The starting design is a 91-residue minibinder that lays a sheet and a helix against its target, a tetratricopeptide repeat protein from candidate phyla bacteria.

Target: MGLVFLLLLATLACSQKKSAQDYFNEGAKCFEKGEFDRAIEFYNKGIAQAPGSAVGYNLLGMAYRFKFNQSGKKEWRDKEIESFKKSIELEPDFVPALVNLGATFYYSGDKKKAASYFKHALEVMPNHPEAEQLKKMIVEGSEE

Starting binder: MSEEYERVFYEASREIAREKGVELERQGDWIKAVRKDGTRLYLGLEDRPPPQLLVVASSKTNGYLDSLALPVKTKETLIEFARINLEWVAR

Predicted complex (target, then binder):
Amino acid sequence: MGLVFLLLLATLACSQKKSAQDYFNEGAKCFEKGEFDRAIEFYNKGIAQAPGSAVGYNLLGMAYRFKFNQSGKKEWRDKEIESFKKSIELEPDFVPALVNLGATFYYSGDKKKAASYFKHALEVMPNHPEAEQLKKMIVEGSEE
Amino acid sequence: MSEEYERVFYEASREIAREKGVELERQGDWIKAVRKDGTRLYLGLEDRPPPQLLVVASSKTNGYLDSLALPVKTKETLIEFARINLEWVAR
């Protein structure tokens, strides 16, 4: 194996070391700065490398939520919901996505649907830090 | 979950909070902090490979509830994410 071949392998390995987790981490840094378009770009790159990532789709849904919060445009809300649903499809017991999608439905006025997601979340994580608030929201959904 | 990751998480969070003037409270396995606007921030470490930093933000005045999970493959990344969130609380 020649020296040129070894140098080629080293440069190729370096150029291909960015992982889905690295992209999610880069996107999270952008998200915390309020740079939601850049966060979405990084999250999509991470998902391209790990299309089965429930974490990636939940991160993407959060970025779309904040895009909706900025503009009120329905397209961002629709993408938010779609992303959280995909996260739950990939990992049905993924508490972050269950709570997020439940919250989306609750504050959109569909409290019955929200209660279903919150019940599921509490079945998985009874010690959720907002468990008492989730229980109240579940009761509200039962009264509809 | 690694006991070392859990120890690093709590120790780093306490040190960062002290540095930034953020008052911390333990709520079970969760670290709780409150922003000046009344938003509650909860940080928890979920036991899975790799460990995940769970972040919950709740605001009674804005009526919202958000959740994130941030995978942390290294102790350095765990500290970085704890710092980012606690600095956000301090703003």

The binder's fifth strand runs across the target's helices, hydrogen-bonding through its backbone. Neighboring strands meet the target loop carrying P129 and E130, while the binder's second helix rests against target N25, A28, K29 and E32.

All structures and binding effects here are computed, and none has been tested experimentally. Each design makes swaps in the binder that is best so far, the incumbent.

## Design 1: S67W and K75L

On the fifth strand, S67 touches target P96, and its backbone bonds to target N58 and N100. K75, in the second helix, has no steady contact. Are S67W and K75L expected to harm binding?

Result: No, they are predicted to help greatly, and this becomes the incumbent. W67 keeps the backbone bonds and adds target V95, V99, M125 and H128, while L75 stays off the interface. Covering that largely nonpolar patch may help, but neither swap can be credited alone.

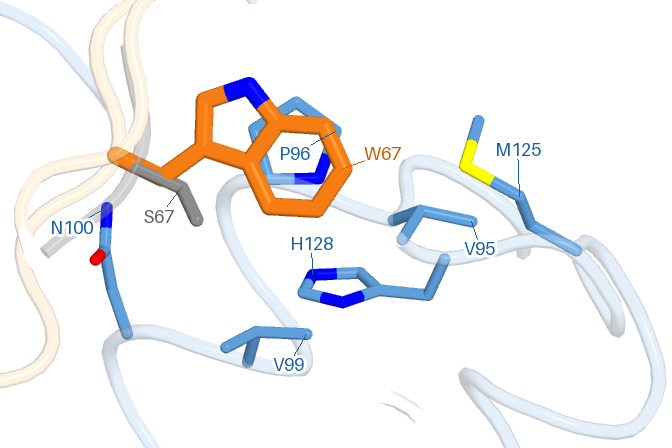
S67W near target V95, P96, V99, N100, M125 and H128, with the old side chain gray, the new one orange and target residues blue. Dashes in these pictures mark polar contacts in a single prediction; only those that persist from model to model count as bonds in the text.

## Design 2: R48Q and E80R

The binder's loop residue R48 forms a salt bridge with target E91, and its helical E80 forms one with target K29. Does predicted binding survive R48Q and E80R intact?

Result: No, it weakens sharply, and no reliable pose emerges. Neutralizing one charge and reversing the other plausibly costs both bridges.

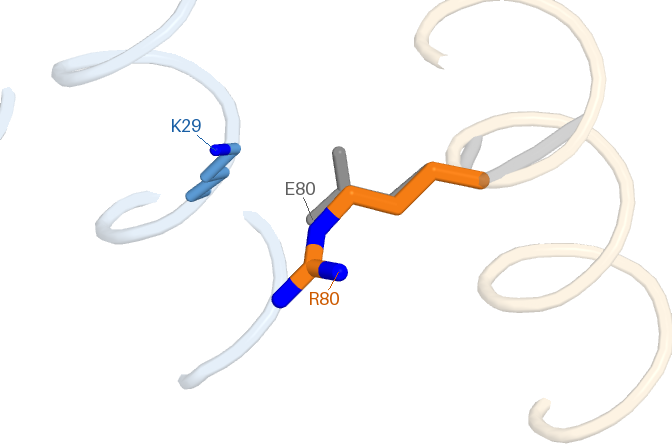
E80R beside target K29, with the variant laid onto the earlier design's pose.

## Design 3: F81L

F81, on the second helix, lies against target N25, A28 and K29. Would F81L improve on the incumbent in the model?

Result: No, a setback. Leucine only grazes target N25, K29 and E32, suggesting that it cannot cover this helix face as the flat ring does.

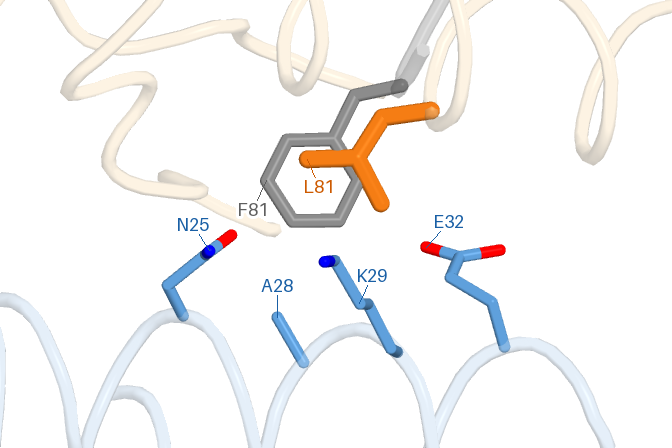
F81L beside target N25, A28, K29 and E32.

## Design 4: W30Y, P71Q and F81Y

W30, on the second strand, rests on target P129. P71, on the fifth, meets target Q21 and F24, and F81 spans target N25, A28 and K29. Is predicted binding preserved, improved or reduced after W30Y, P71Q and F81Y?

Result: Greatly reduced. Y30 still reaches target P129, but Q71 loses F24 while gaining a backbone bond to Q21, and Y81 keeps only N25. Thinner packing is a likely cause, though no single swap can be blamed.

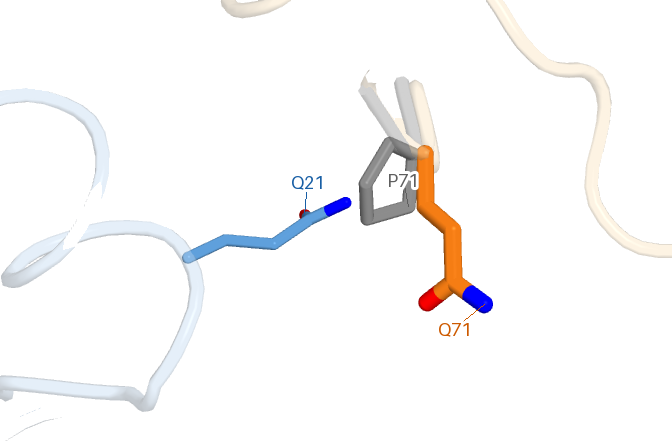
P71Q beside target Q21, with the old binder laid onto the new pose.

## Design 5: W30L and D66N

W30 sits on target P129. On the fifth strand, D66 touches target M62 and F66 and pairs with target R65. Are W30L and D66N expected to hurt binding?

Result: Yes, badly, and the model finds no dependable pose. Losing the ring, the negative charge or both could be responsible.

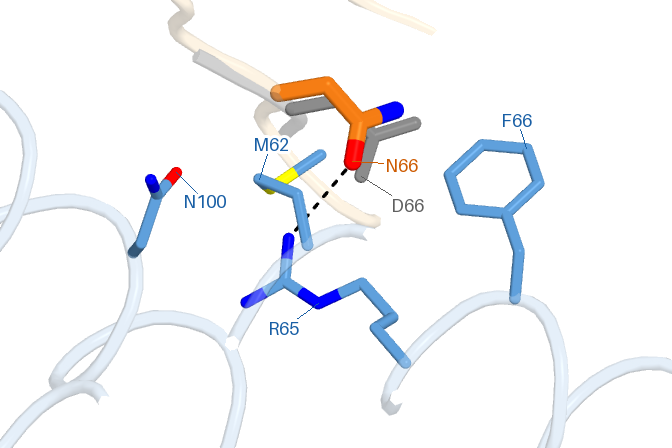
D66N near target M62, R65, F66 and N100.

## Design 6: L65E, I84G and N85V

The fifth strand's L65 touches target V99 and makes a backbone bond to target R65. On the helix, I84 leans on target E32, which N85 only brushes. Does modeled binding come through L65E, I84G and N85V intact?

Result: No, it weakens greatly, and the pose shifts. E65 keeps target V99 but loses the backbone bond, positions 84 and 85 leave target E32, and D66 loses its salt bridge. A charge in a greasy site and a helix-loosening glycine are both suspects.

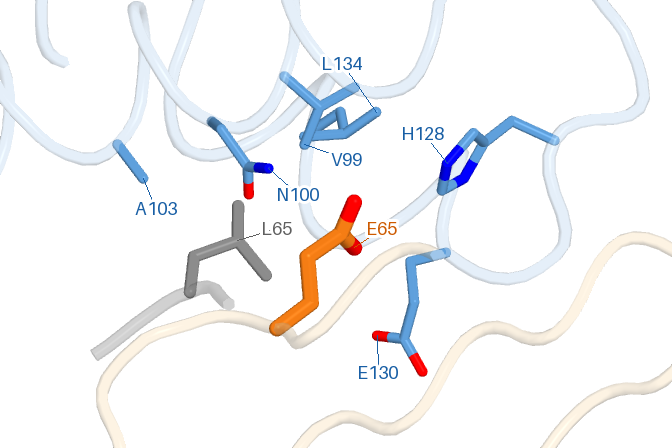
L65E near target V99, N100, A103, H128, E130 and L134.

## Design 7: E80V

E80 lies against target K29 and pairs with its charge. Would switching to E80V give a better predicted binder?

Result: No, a step back. Valine makes no steady contact, probably because it is short and uncharged.

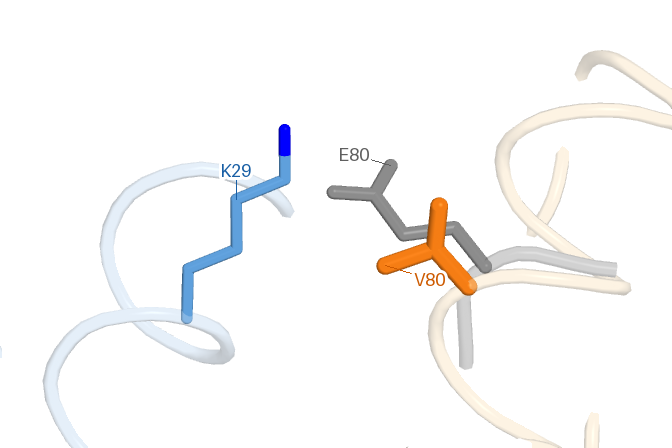
E80V beside target K29.

## Design 8: Y64L and I84S

Y64, on the fifth strand, skims target Y107, and I84 rests on target E32. Do Y64L and I84S preserve, improve or reduce modeled binding?

Result: They reduce it greatly. L64 gains a backbone bond to target Y107 and S84 hydrogen-bonds to target E32, but W67 loses target V95 and M125, and K73 loses a salt bridge to target D22. The new bonds apparently fail to repay those losses.

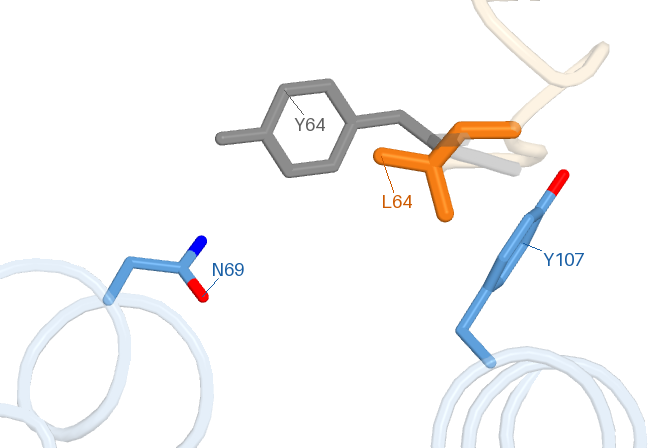
Y64L near target N69 and Y107.

## Design 9: R48K, S58M and L70R

R48 pairs with target E91, and the fourth strand's S58 hydrogen-bonds to target E130. L70, on the fifth, lightly touches target A28, E32 and L59. Are R48K, S58M and L70R predicted to be harmful?

Result: Yes, very. The binder adopts a different pose, with K48 unpaired, M58 touching target E130 without a hydrogen bond, and R70 against target L7. The rearrangement obscures each swap's role.

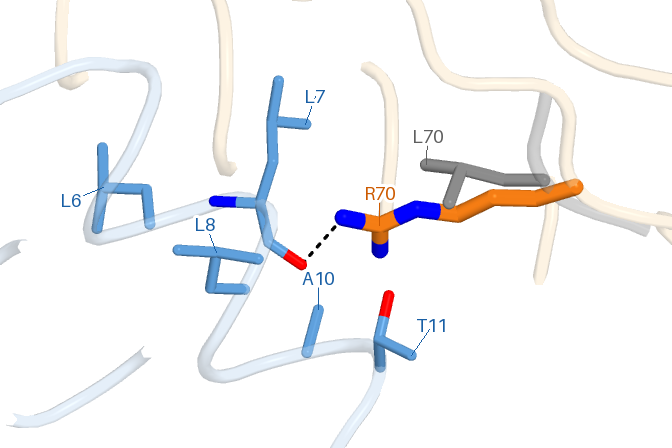
L70R near target L6, L7, L8, A10 and T11, with the old binder laid onto the new pose.

## Design 10: Y64S and F81T

Y64 grazes target Y107, while F81 covers target N25, A28 and K29. Does predicted binding withstand Y64S and F81T?

Result: No, it falls steeply. S64 still grazes target Y107, but T81 has no steady contact and neighboring E80 loses its salt bridge. As with F81L, losing the ring seems costly, although this design does not isolate it.

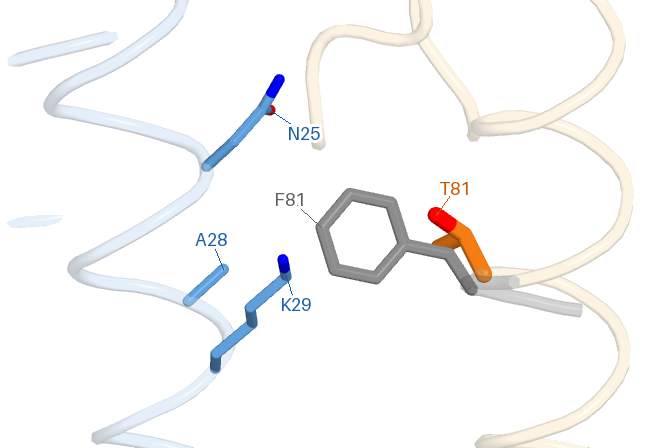
F81T near target N25, A28 and K29.

## Design 11: L65T

L65 has its side chain on target V99 and its backbone bonded to target R65. Would L65T be a predicted upgrade on the incumbent?

Result: No, a setback. T65 keeps target V99 but loses the backbone bond, and new contacts from binder N62 and Y64 do not compensate. Leucine's longer nonpolar side chain may seat the strand better.

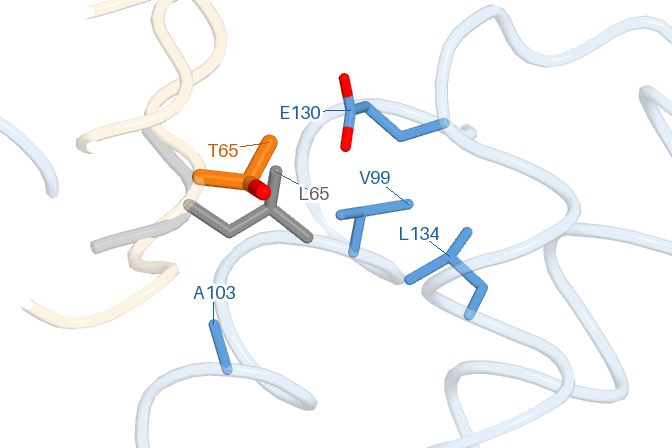
L65T near target V99, A103, E130 and L134.

## Design 12: W30M

W30 lies on target P129. Is modeled binding preserved, improved or reduced by W30M?

Result: Greatly reduced, with no trustworthy pose. Aromatic rings stack well on proline, and flexible methionine probably cannot replace tryptophan's broad face.

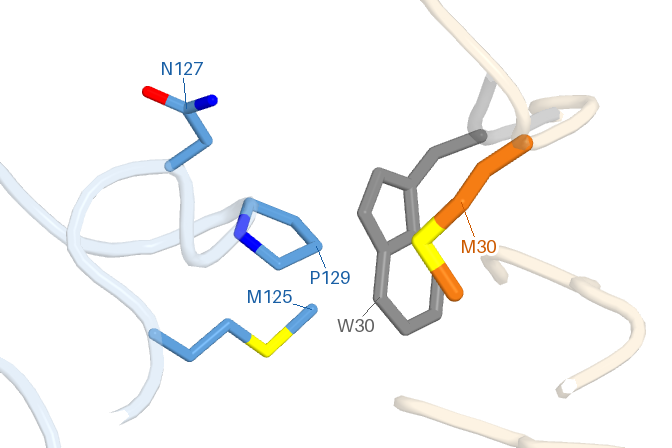
W30M near target M125, N127 and P129.

## Design 13: Y42R

Y42, on the third strand, presses on target P129 and E130 and hydrogen-bonds to the latter. Is Y42R expected to damage binding?

Result: Yes, severely, and the model cannot place the binder with confidence. Arginine could in principle pair with glutamate, but this site seems to need tyrosine's combination of ring and hydroxyl.

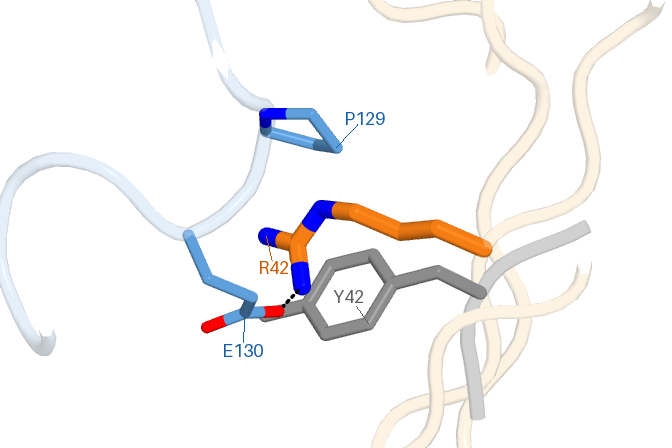
Y42R beside target P129 and E130.

## Design 14: K60E

K60, in a binder loop, just reaches target Q133. Does predicted binding survive K60E intact?

Result: Yes, and it improves, making this the incumbent. E60 settles against target Q133. Binder R48, L65 and L70 gain target V55, A103 and E32 respectively, though E80 loses its salt bridge. The benefit may come from slightly better seating rather than from the charge itself.

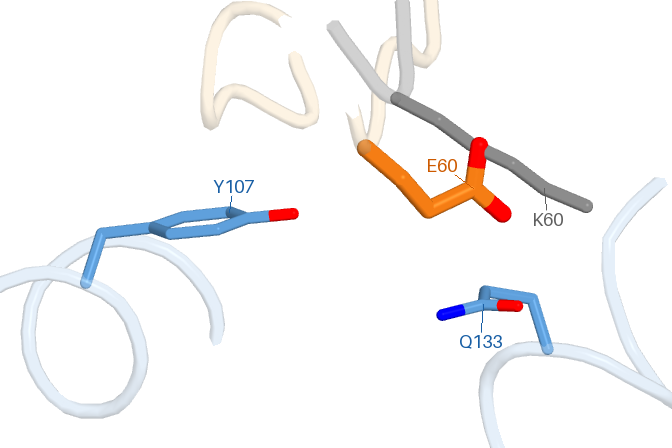
K60E near target Y107 and Q133.

## Design 15: D66E

D66 touches target M62 and forms a salt bridge with target R65. Would trading the incumbent for D66E improve modeled binding?

Result: No, a step back. E66 touches target M62 and F66 but loses the bridge. The extra carbon likely carries the charge out of position.

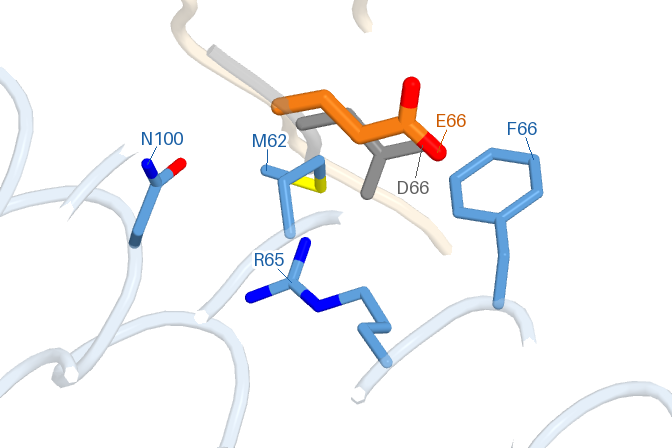
D66E near target M62, R65, F66 and N100.

## Design 16: W67H

W67 covers target V95, P96, V99, M125 and H128, with a backbone bond to target N100. Does W67H preserve, improve or reduce predicted binding?

Result: It improves it, and the swap is carried forward. H67 keeps target P96, V99 and N100, regains the backbone bond to N58 and hydrogen-bonds to H128. A smaller residue may let the strand sit more comfortably, so bulk here appears unnecessary.

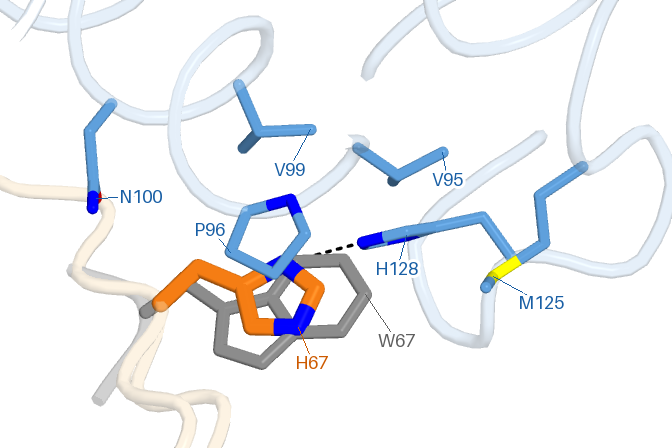
W67H near target V95, P96, V99, N100, M125 and H128.

## Design 17: A57V, H67S and L68M

A57, on the fourth strand, has no steady contact. H67 touches target P96 and V99 and bonds to N58, N100 and H128, while L68 meets target F31 and M62. Are A57V, H67S and L68M expected to be harmful?

Result: No, they are predicted to help, giving a new incumbent. V57 stays off the interface, and S67 gives up only target H128. M68 adds target L59, and A69 regains target F94. Methionine may fill this nonpolar patch better, but the credit cannot be divided.

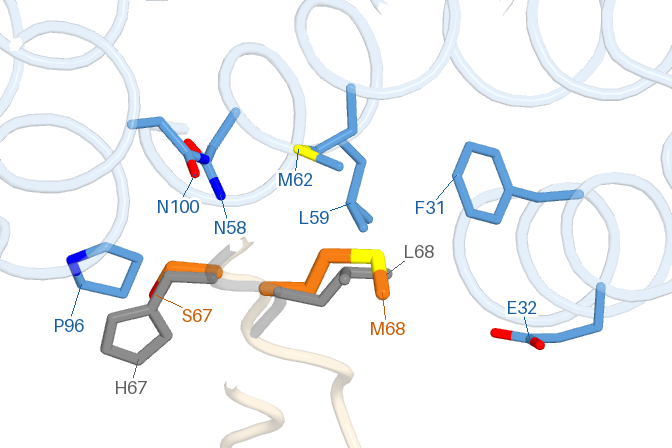
H67S and L68M near target F31, E32, N58, L59, M62, P96 and N100.

## Design 18: E60R

E60 now only brushes target Q133. Does modeled binding hold up under E60R?

Result: Yes, it is about unchanged, and the incumbent stays. R60 lies against target Q133 and hydrogen-bonds to it, while S67 loses target V99. Either charge appears acceptable here.

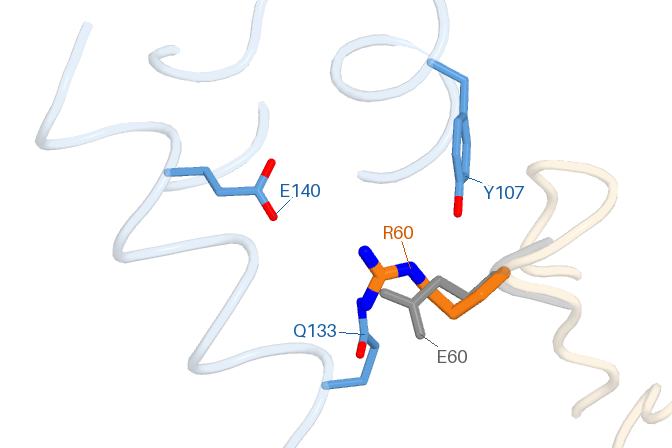
E60R near target Y107, Q133 and E140.

## Design 19: Y64R

Y64 makes glancing contact with target Y107. Would Y64R be a predicted improvement on the incumbent?

Result: No, a lateral change, so it is not kept. R64 only skims target F66 and Y107, suggesting that this side chain contributes little.

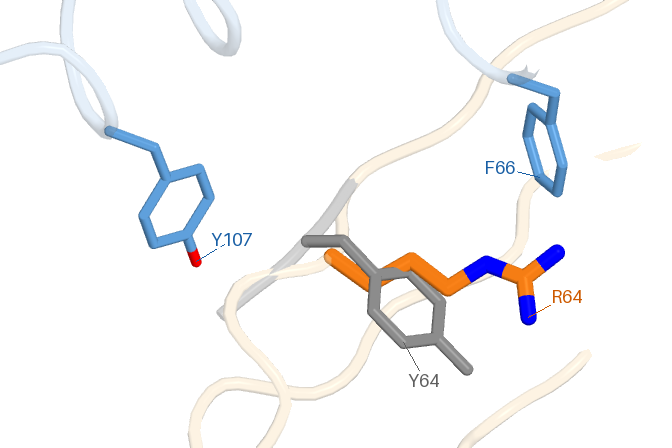
Y64R near target F66 and Y107.

## What this target wants

The best overall is design 17, with a confidently modeled interface and far better predicted binding than the start. It carries A57V, K60E, L68M and K75L, with position 67 back at serine.

Final binder: MSEEYERVFYEASREIAREKGVELERQGDWIKAVRKDGTRLYLGLEDRPPPQLLVVVSSETNGYLDSMALPVKTLETLIEFARINLEWVAR

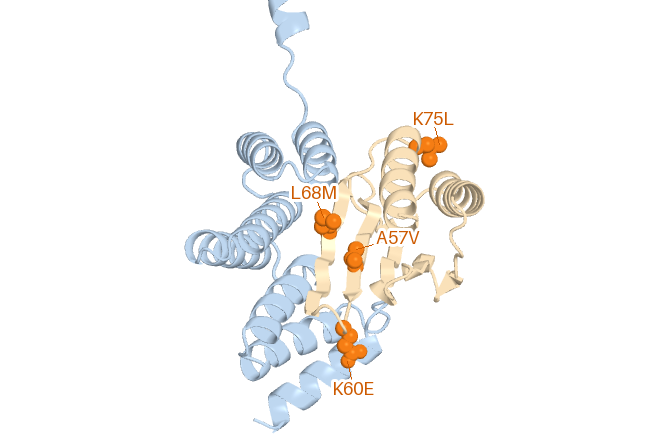
The final complex, with the target pale blue, the binder pale orange and side chains that differ from the start as orange spheres.

The predictions favor a fifth strand that keeps its backbone bonds to target N58, R65 and N100. Along it, they favor leucine at binder position 65 against target V99 and A103, a short aspartate at 66 for target R65, and a nonpolar residue such as methionine at 68 over target F31, L59 and M62. Position 67 can be small.

At the target's P129 and E130 loop, the models prefer binder W30 and Y42, with R40 and S58 supplying polar partners. On the binder's helix, they prefer F81 across target N25, A28 and K29, and glutamate at 80 beside that lysine. Binder R48, P71 and I84 look worth keeping, though they were changed only alongside other residues. Positions 60 and 64 have some freedom.

The predictions argue against replacing the rings at 30, 42 and 81 with nonaromatic side chains, making 65 polar, lengthening 66 or removing the charge at 80.